The starting design was a 77-residue helical minibinder, modelled against a DUF3343 domain-containing protein from Fournierella.

Target sequence: MRPKQQRIVLAFSSTAAALEFESKAETAGFTGRLFPVPSSITAGCGLAWQESTEHSDALRLFLQEHDFGEVKWVEMLV

Starting binder: PPPSDKVIRLGRFVMRLLQEVKEEEDPKEREIRIAGLLRTLGNLRVLADPNNPAEVELYRRIRARVIREVAEARRRQ

Modelled complex:
């Protein structure tokens, strides 16, 4: 098991939003990935995007430029 | 009509999660990965349009493969 790292986790309210985010984030050059989370950790569809904390400012601007519905931002070990 | 981009993308994601299950050597961690995989397969079931036969077929083929290969992974213990 690899050591967990502190990362930004974006939790989506719907599967469609998570998939749209993945598509646009890849095009924009973000290097994170989707992963499943238990619904007890986050409300929503159980899909989240993990991203390096180094990309925090860029990711916040990206979320302002696009509408992915309600997105929960959490920093946690993953 | 062909499957929508969203259904194709989620199907590919399910297959990536299945590969991660197959590569996980720790049975405890493997069960955690299986739980996430099965929840995501449920998301694919909901996303697939029942009026689009190609989407239904894509879901059914992925489900069958997931069931079989999870059973195989569990036997490696």

Helix 1 of the binder lay across both helical and strand regions of the target. On the helical side, binder K6, R9 and L10 gathered around target L19, while binder R9 and R16 formed salt bridges to target E22. On the strand side, binder F13 rested against target L34, F35 and L47, binder L17 met target P36, and binder E20 paired with target R33. From helix 2, E29 touched target M1 and N43 reached the backbone of target C45.

Every structure and effect on binding described here was computed, not measured. Each step was compared with the working design, meaning the best one found up to that point, and all substitutions were in the binder.

## Step 1: K6F and R9H

K6 had packed against target A16 and L19, and R9 had formed salt bridges to target E22 and E26. With phenylalanine and histidine in their places, predicted affinity was far lower, and the binder had no reliable placement. Removing positive charge beside an acidic patch may have contributed, though the substitutions were not separated.

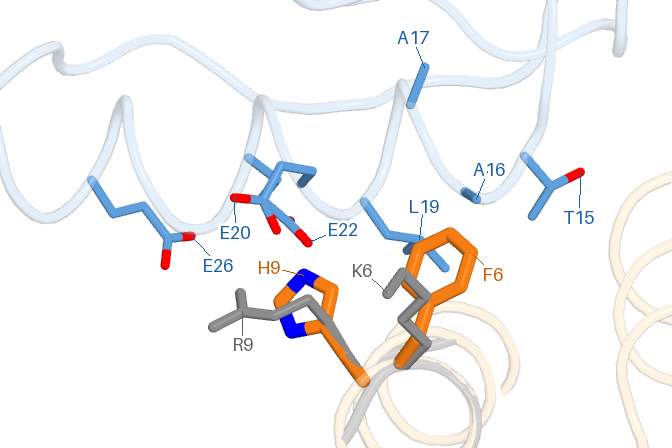
K6F and R9H on the earlier pose near target A16, L19, E22 and E26, with old side chains gray, new ones orange and target residues blue. Dashes in these pictures mark polar contacts in a single prediction; the description keeps to bonds found in a majority of the models.

## Step 2: R16K and E20L

Binder R16 and E20 had paired with target E22 and R33, respectively. Replacing them was predicted to impair binding severely, leaving no dependable pose. Lysine kept the charge with less reach, whereas leucine could not form a salt bridge at all, so poorer charge pairing was a plausible cause.

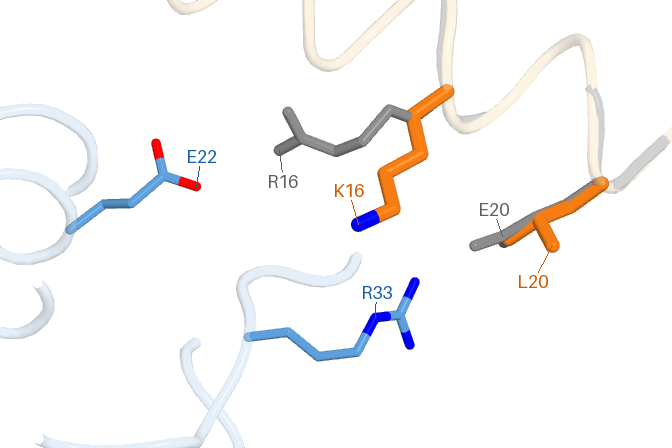
R16K and E20L overlaid on the earlier pose beside target E22 and R33.

## Step 3: P27V and N43L

In helix 2, P27 had made no lasting target contact, and N43 had hydrogen-bonded to the backbone of target C45. The modelled interaction got stronger, and both substitutions entered the working design. L43 packed against target L47, while binder K6 eased away from target L19. Extending the hydrophobic contact probably outweighed the lost hydrogen bond, although an indirect contribution from V27 remained possible.

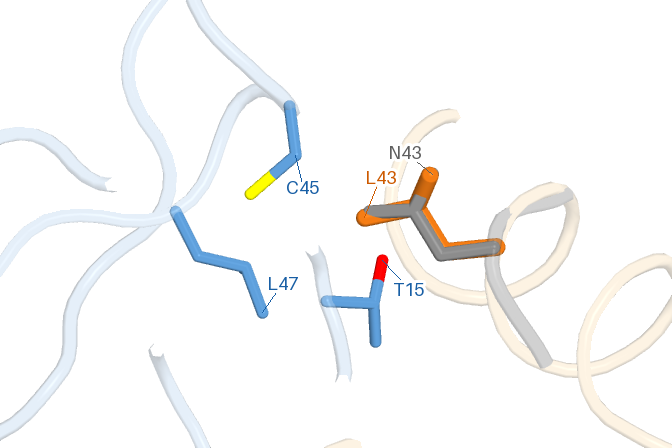
N43L with target T15, C45 and L47.

## Step 4: R9Q and R39Q

Glutamine replaced both R9, the partner of target E22 and E26, and R39, which in the working design lay against target P38. The pair was predicted to destabilize the complex greatly. No clear pose emerged, so the contacts could not show why this combination fared poorly in this sequence.

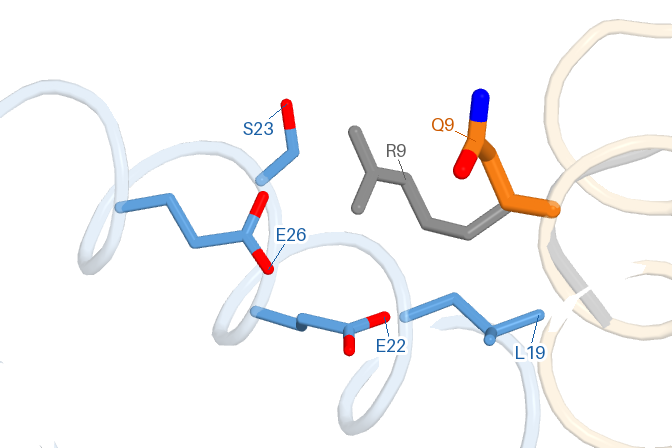
R9Q on the earlier pose, facing target L19, E22, S23 and E26.

## Step 5: R9H and L43I

Besides its salt bridges, R9 had leaned on target L19 and S23, and L43 had covered target L47. Predicted affinity fell sharply. The binder adopted a different pose, in which neither H9 nor I43 kept steady contact with the target. Histidine's shorter reach and isoleucine's branching near the backbone may each have spoiled the original fit.

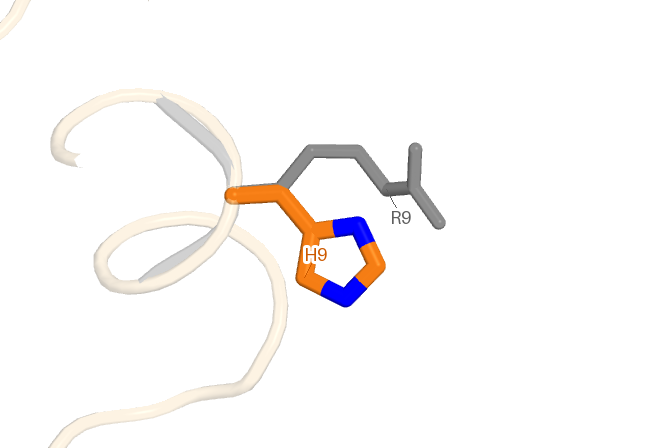
R9H with the old binder laid onto the new pose, and no target residue near enough to draw.

## Step 6: K6H and L43Q

K6 had only grazed target L19, whereas L43 had sat against target L47. These substitutions were predicted to be very harmful, and the binder's position became uncertain. Since the lysine contact was slight, placing a polar glutamine beside the target's leucine seemed the likelier cause.

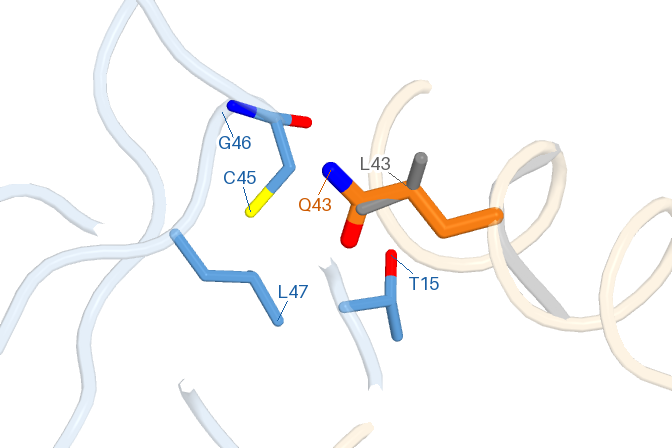
L43Q on the earlier pose near target T15, C45, G46 and L47.

## Step 7: D5P, R9Q and R39Q

The arginines facing target E22, E26 and P38 again became glutamines, and D5, which had no steady target contact, became proline. The modelled interaction was much weaker, with no trustworthy pose. Proline near the start of helix 1 evidently did not rescue the pair from step 4.

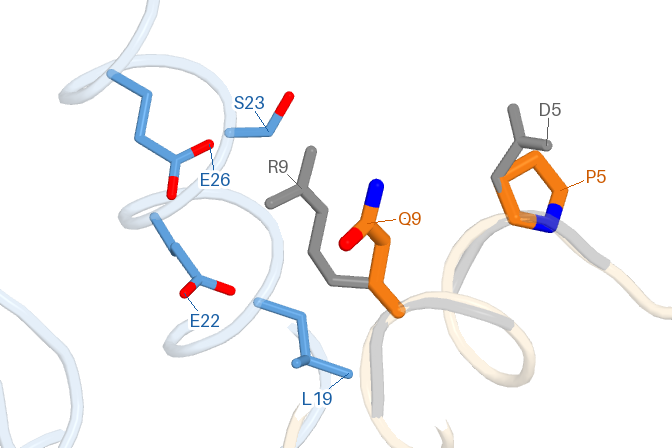
R9Q and D5P on the earlier pose, with target L19, E22, S23 and E26.

## Step 8: L10I and F13A

L10 had touched target L19, and F13 had spanned target L34, F35 and L47. The variant had far lower predicted affinity and could not be placed with confidence. Alanine probably left the hydrophobic strand surface poorly covered, though isoleucine at position 10 may have added to the loss.

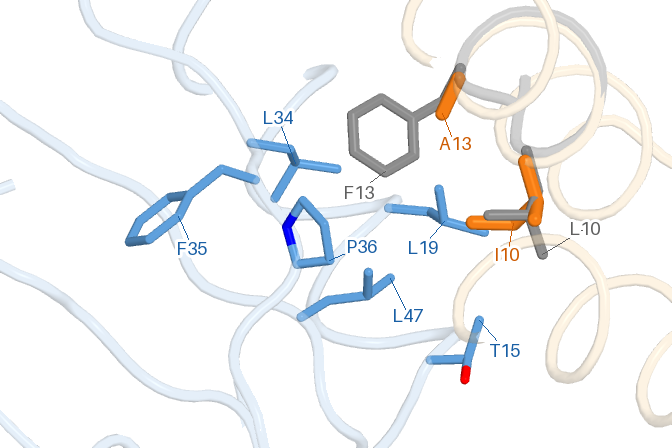
F13A and L10I on the earlier pose near target L19, L34, F35 and L47.

## Step 9: F13M and R39Y

Methionine replaced the ring lying on target L34, F35 and L47, and tyrosine replaced the arginine beside target P38. Together they were predicted to impair binding greatly, and no settled pose was found. Methionine's flexibility or tyrosine's bulk could have been responsible.

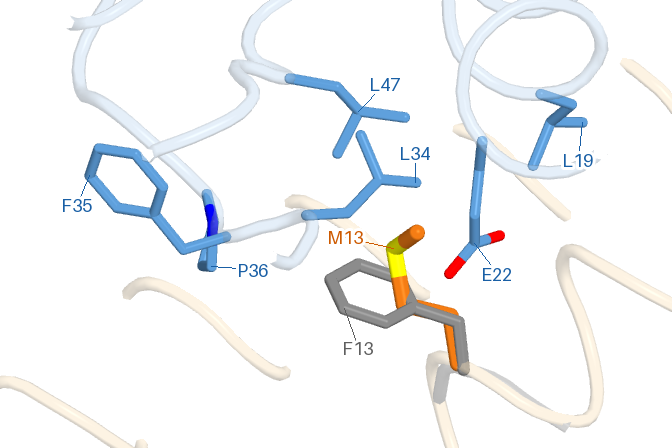
F13M overlaid on the earlier pose by target L34, F35, P36 and L47.

## Step 10: L10Q, T40S and L43P

L10 and L43 had packed against target L19 and L47, respectively, and T40 had brushed target P36 and L47. A large destabilization was predicted, without a credible pose. The likely costs were the loss of both leucine contacts and a proline within helix 2, where it would interrupt backbone hydrogen bonding.

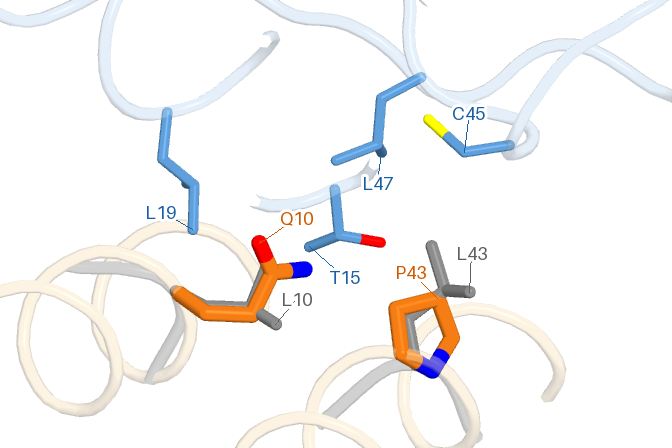
L43P and L10Q on the earlier pose, with target T15, L19, C45 and L47.

## Step 11: L10I, F13V and R16Y

Along helix 1, L10 had met target L19, F13 the patch around target L34, and R16 the charge of target E22. The modelled interaction became far weaker.

In a shifted pose, I10 still touched target L19, but V13 reached only target L34. Y16 lay against target R33 and hydrogen-bonded to the L34 backbone. Binder R9 gained a bond to the target L19 backbone and binder E29 a salt bridge to target K4, but the bridges to target E26 and R33 were lost. Valine may have been too short for the patch, with the new contacts failing to compensate.

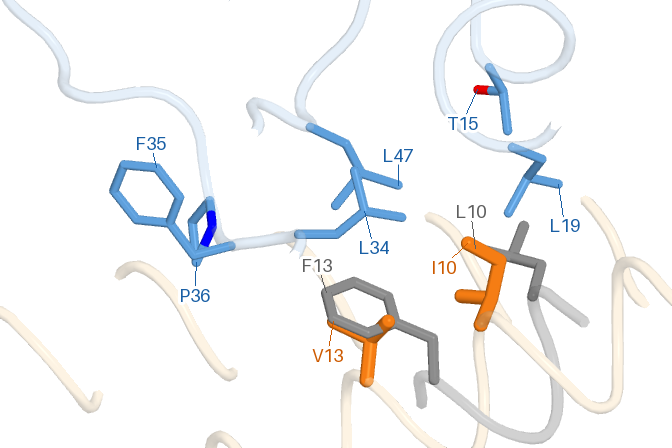
F13V and L10I with target L19, L34, F35 and L47.

## Step 12: L10M, E29Q and R39Y

L10 had rested on target L19 and R39 on target P38, while E29 had only skimmed target M1. The combination was predicted to be very harmful and gave no reliable pose. It shared R39Y with step 9, which cast suspicion on the tyrosine without isolating it.

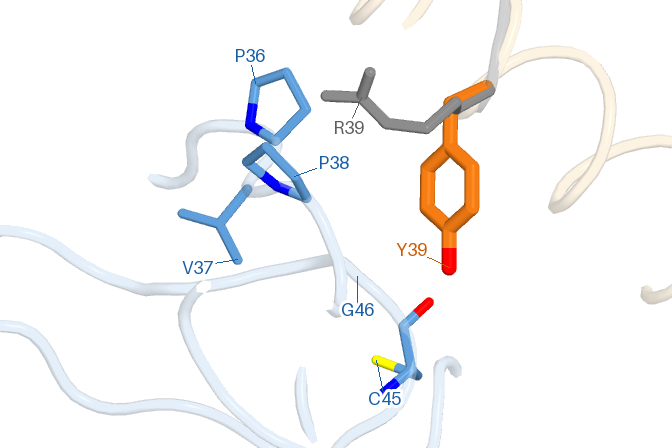
R39Y on the earlier pose near target P36, V37, P38 and G46.

## Step 13: L10I, E29L and L43A

This step altered the leucines facing target L19 and L47, along with the glutamate lightly touching target M1. Predicted affinity dropped steeply, and the binding arrangement was unresolved. Alanine was probably too small to reach target L47, although the other substitutions could also have mattered.

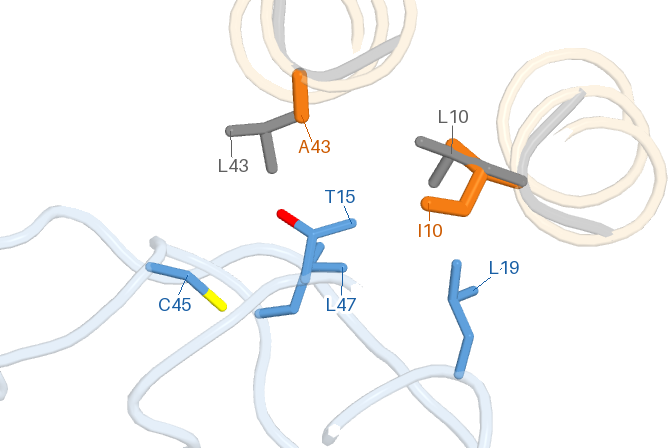
L10I and L43A on the earlier pose beside target T15, L19, C45 and L47.

## Step 14: R39Q, V46D and E69D

R39 had lain against target P38, while neither V46 in helix 2 nor E69 in helix 3 had a steady target contact. The substitutions were predicted to improve binding, and all three were carried forward. Q39 hydrogen-bonded to the backbone of target V37, S39 and G46, and binder K6 regained its packing on target L19. An amide can both donate and accept hydrogen bonds, which may have suited this exposed backbone, but the aspartates could have helped indirectly.

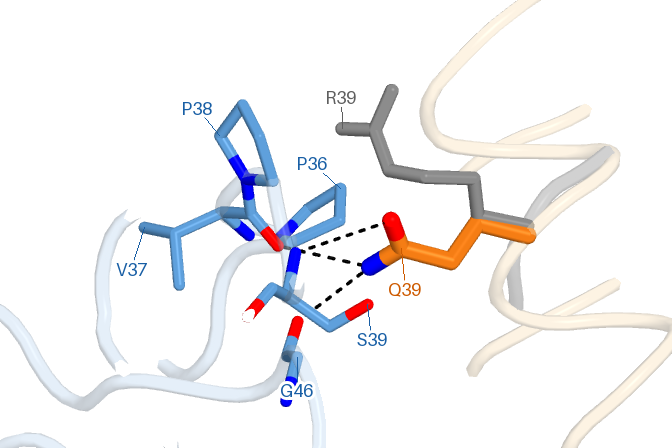
R39Q with target P36, V37, P38, S39 and G46.

## Step 15: E20F, E29Y and T40D

Binder E20 had paired with target R33, E29 had touched target M1, and T40 had sat at the edge of target P36 and L47. The modelled interaction weakened greatly, leaving no convincing pose. As in step 2, the partner of target R33 was removed, and here aspartate also brought a charge near nonpolar residues. Either could have been costly.

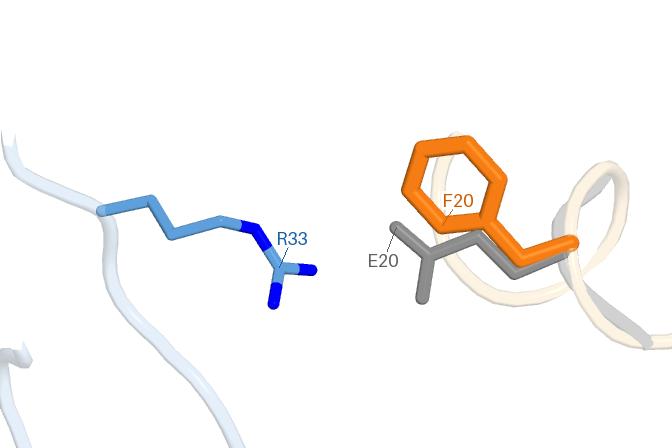
E20F on the earlier pose beside target R33.

## Step 16: R9Q and F13L

R9 had bridged to target E22 and E26, and F13 had covered target L34, F35 and L47. Predicted affinity was higher, so this variant became the working design.

Q9 packed against target L19 and hydrogen-bonded to its backbone, as well as to target E22 and S23. L13 retained contact with target L34 and L47. Binder R16 left target E22 to lie along target R33 and bond to the L34 backbone. Neutral hydrogen bonds apparently stood in for salt bridges. Glutamines at 9 and 39 had fared badly together in steps 4 and 7, so their value seemed to depend on context, here L13, D46 and D69.

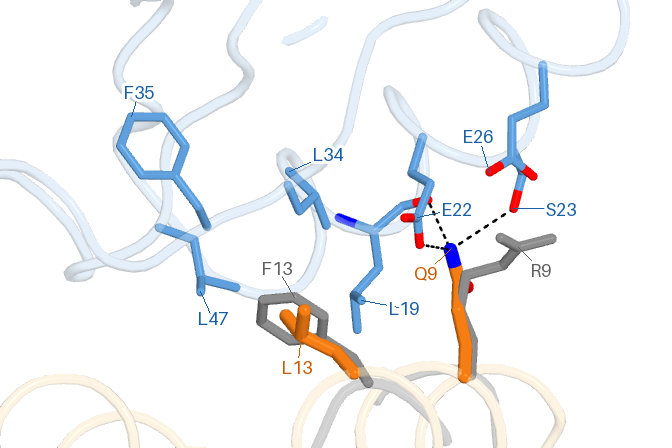
R9Q and F13L with target L19, E22, S23, L34 and L47.

## Step 17: Q39R and T40I

By this point Q39 only brushed target V37 and G46, and T40 made glancing contact with target P36 and L47. The substitutions were predicted to be harmless but brought no clear gain, and they were not kept. R39 bonded to the target V37 backbone and I40 packed against target P36 and L47, while binder L13 lost contact with L47. The gains and the loss may have cancelled.

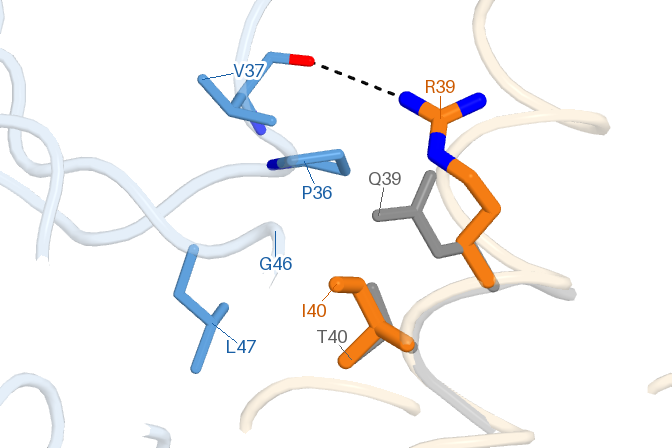
T40I and Q39R with target P36, V37, G46 and L47.

## Step 18: L10K, L17H and E20Y

Binder L10 and L17 had covered target L19 and P36, and binder E20 had paired with target R33. Replacing them was predicted to destabilize the complex severely, and no dependable pose remained. More polar side chains at hydrophobic contacts, together with the lost salt bridge, offered a likely explanation.

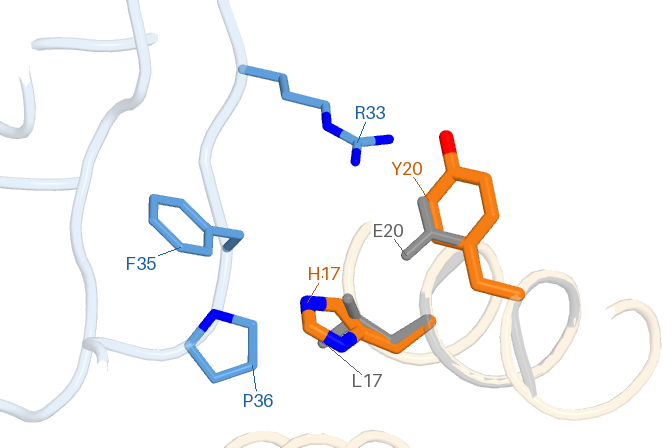
L17H and E20Y on the earlier pose near target R33, F35 and P36.

## The resulting design and the target's preferences

The best design overall came from step 16. It carried R9Q, F13L, P27V, R39Q, N43L, V46D and E69D, with a confidently modelled interface and far higher predicted affinity than the start.

Final binder: PPPSDKVIQLGRLVMRLLQEVKEEEDVKEREIRIAGLLQTLGLLRDLADPNNPAEVELYRRIRARVIRDVAEARRRQ

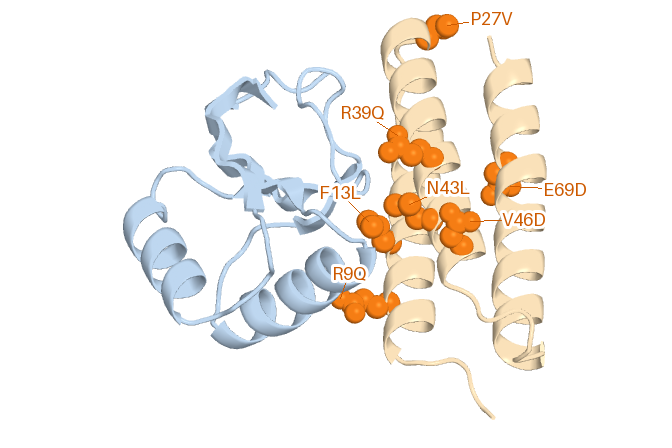
The final complex, with the target pale blue, the binder pale orange and side chains that differ from the start as orange spheres.

The predictions favored a hydrophobic core of binder leucines: L10 on target L19, L13 on target L34 and L47, L17 on target P36, and L43 on target L47. Phenylalanine also served at position 13. Around this core they favored polar side chains with specific partners. Binder K6 packed against target A16 and L19 and paired with target E20, Q9 bonded to target L19, E22 and S23, R16 reached the target L34 backbone, and binder E20 paired with target R33. At the margins, binder E29 touched target M1, and position 39 accommodated glutamine or arginine. The model tolerated some like charges, with binder R16 near target R33 and binder R33 near target R2.

The predictions disfavored variants with small side chains at 13, replacements for leucine at 10 or 43, histidine at 9, tyrosine at 39, or no acidic residue at 20. Because substitutions always came in groups, these preferences were inferred from combinations. Overall, the favored binder kept the target's hydrophobic surface covered, kept a partner for target R33, and offered hydrogen bonds to the nearby backbone.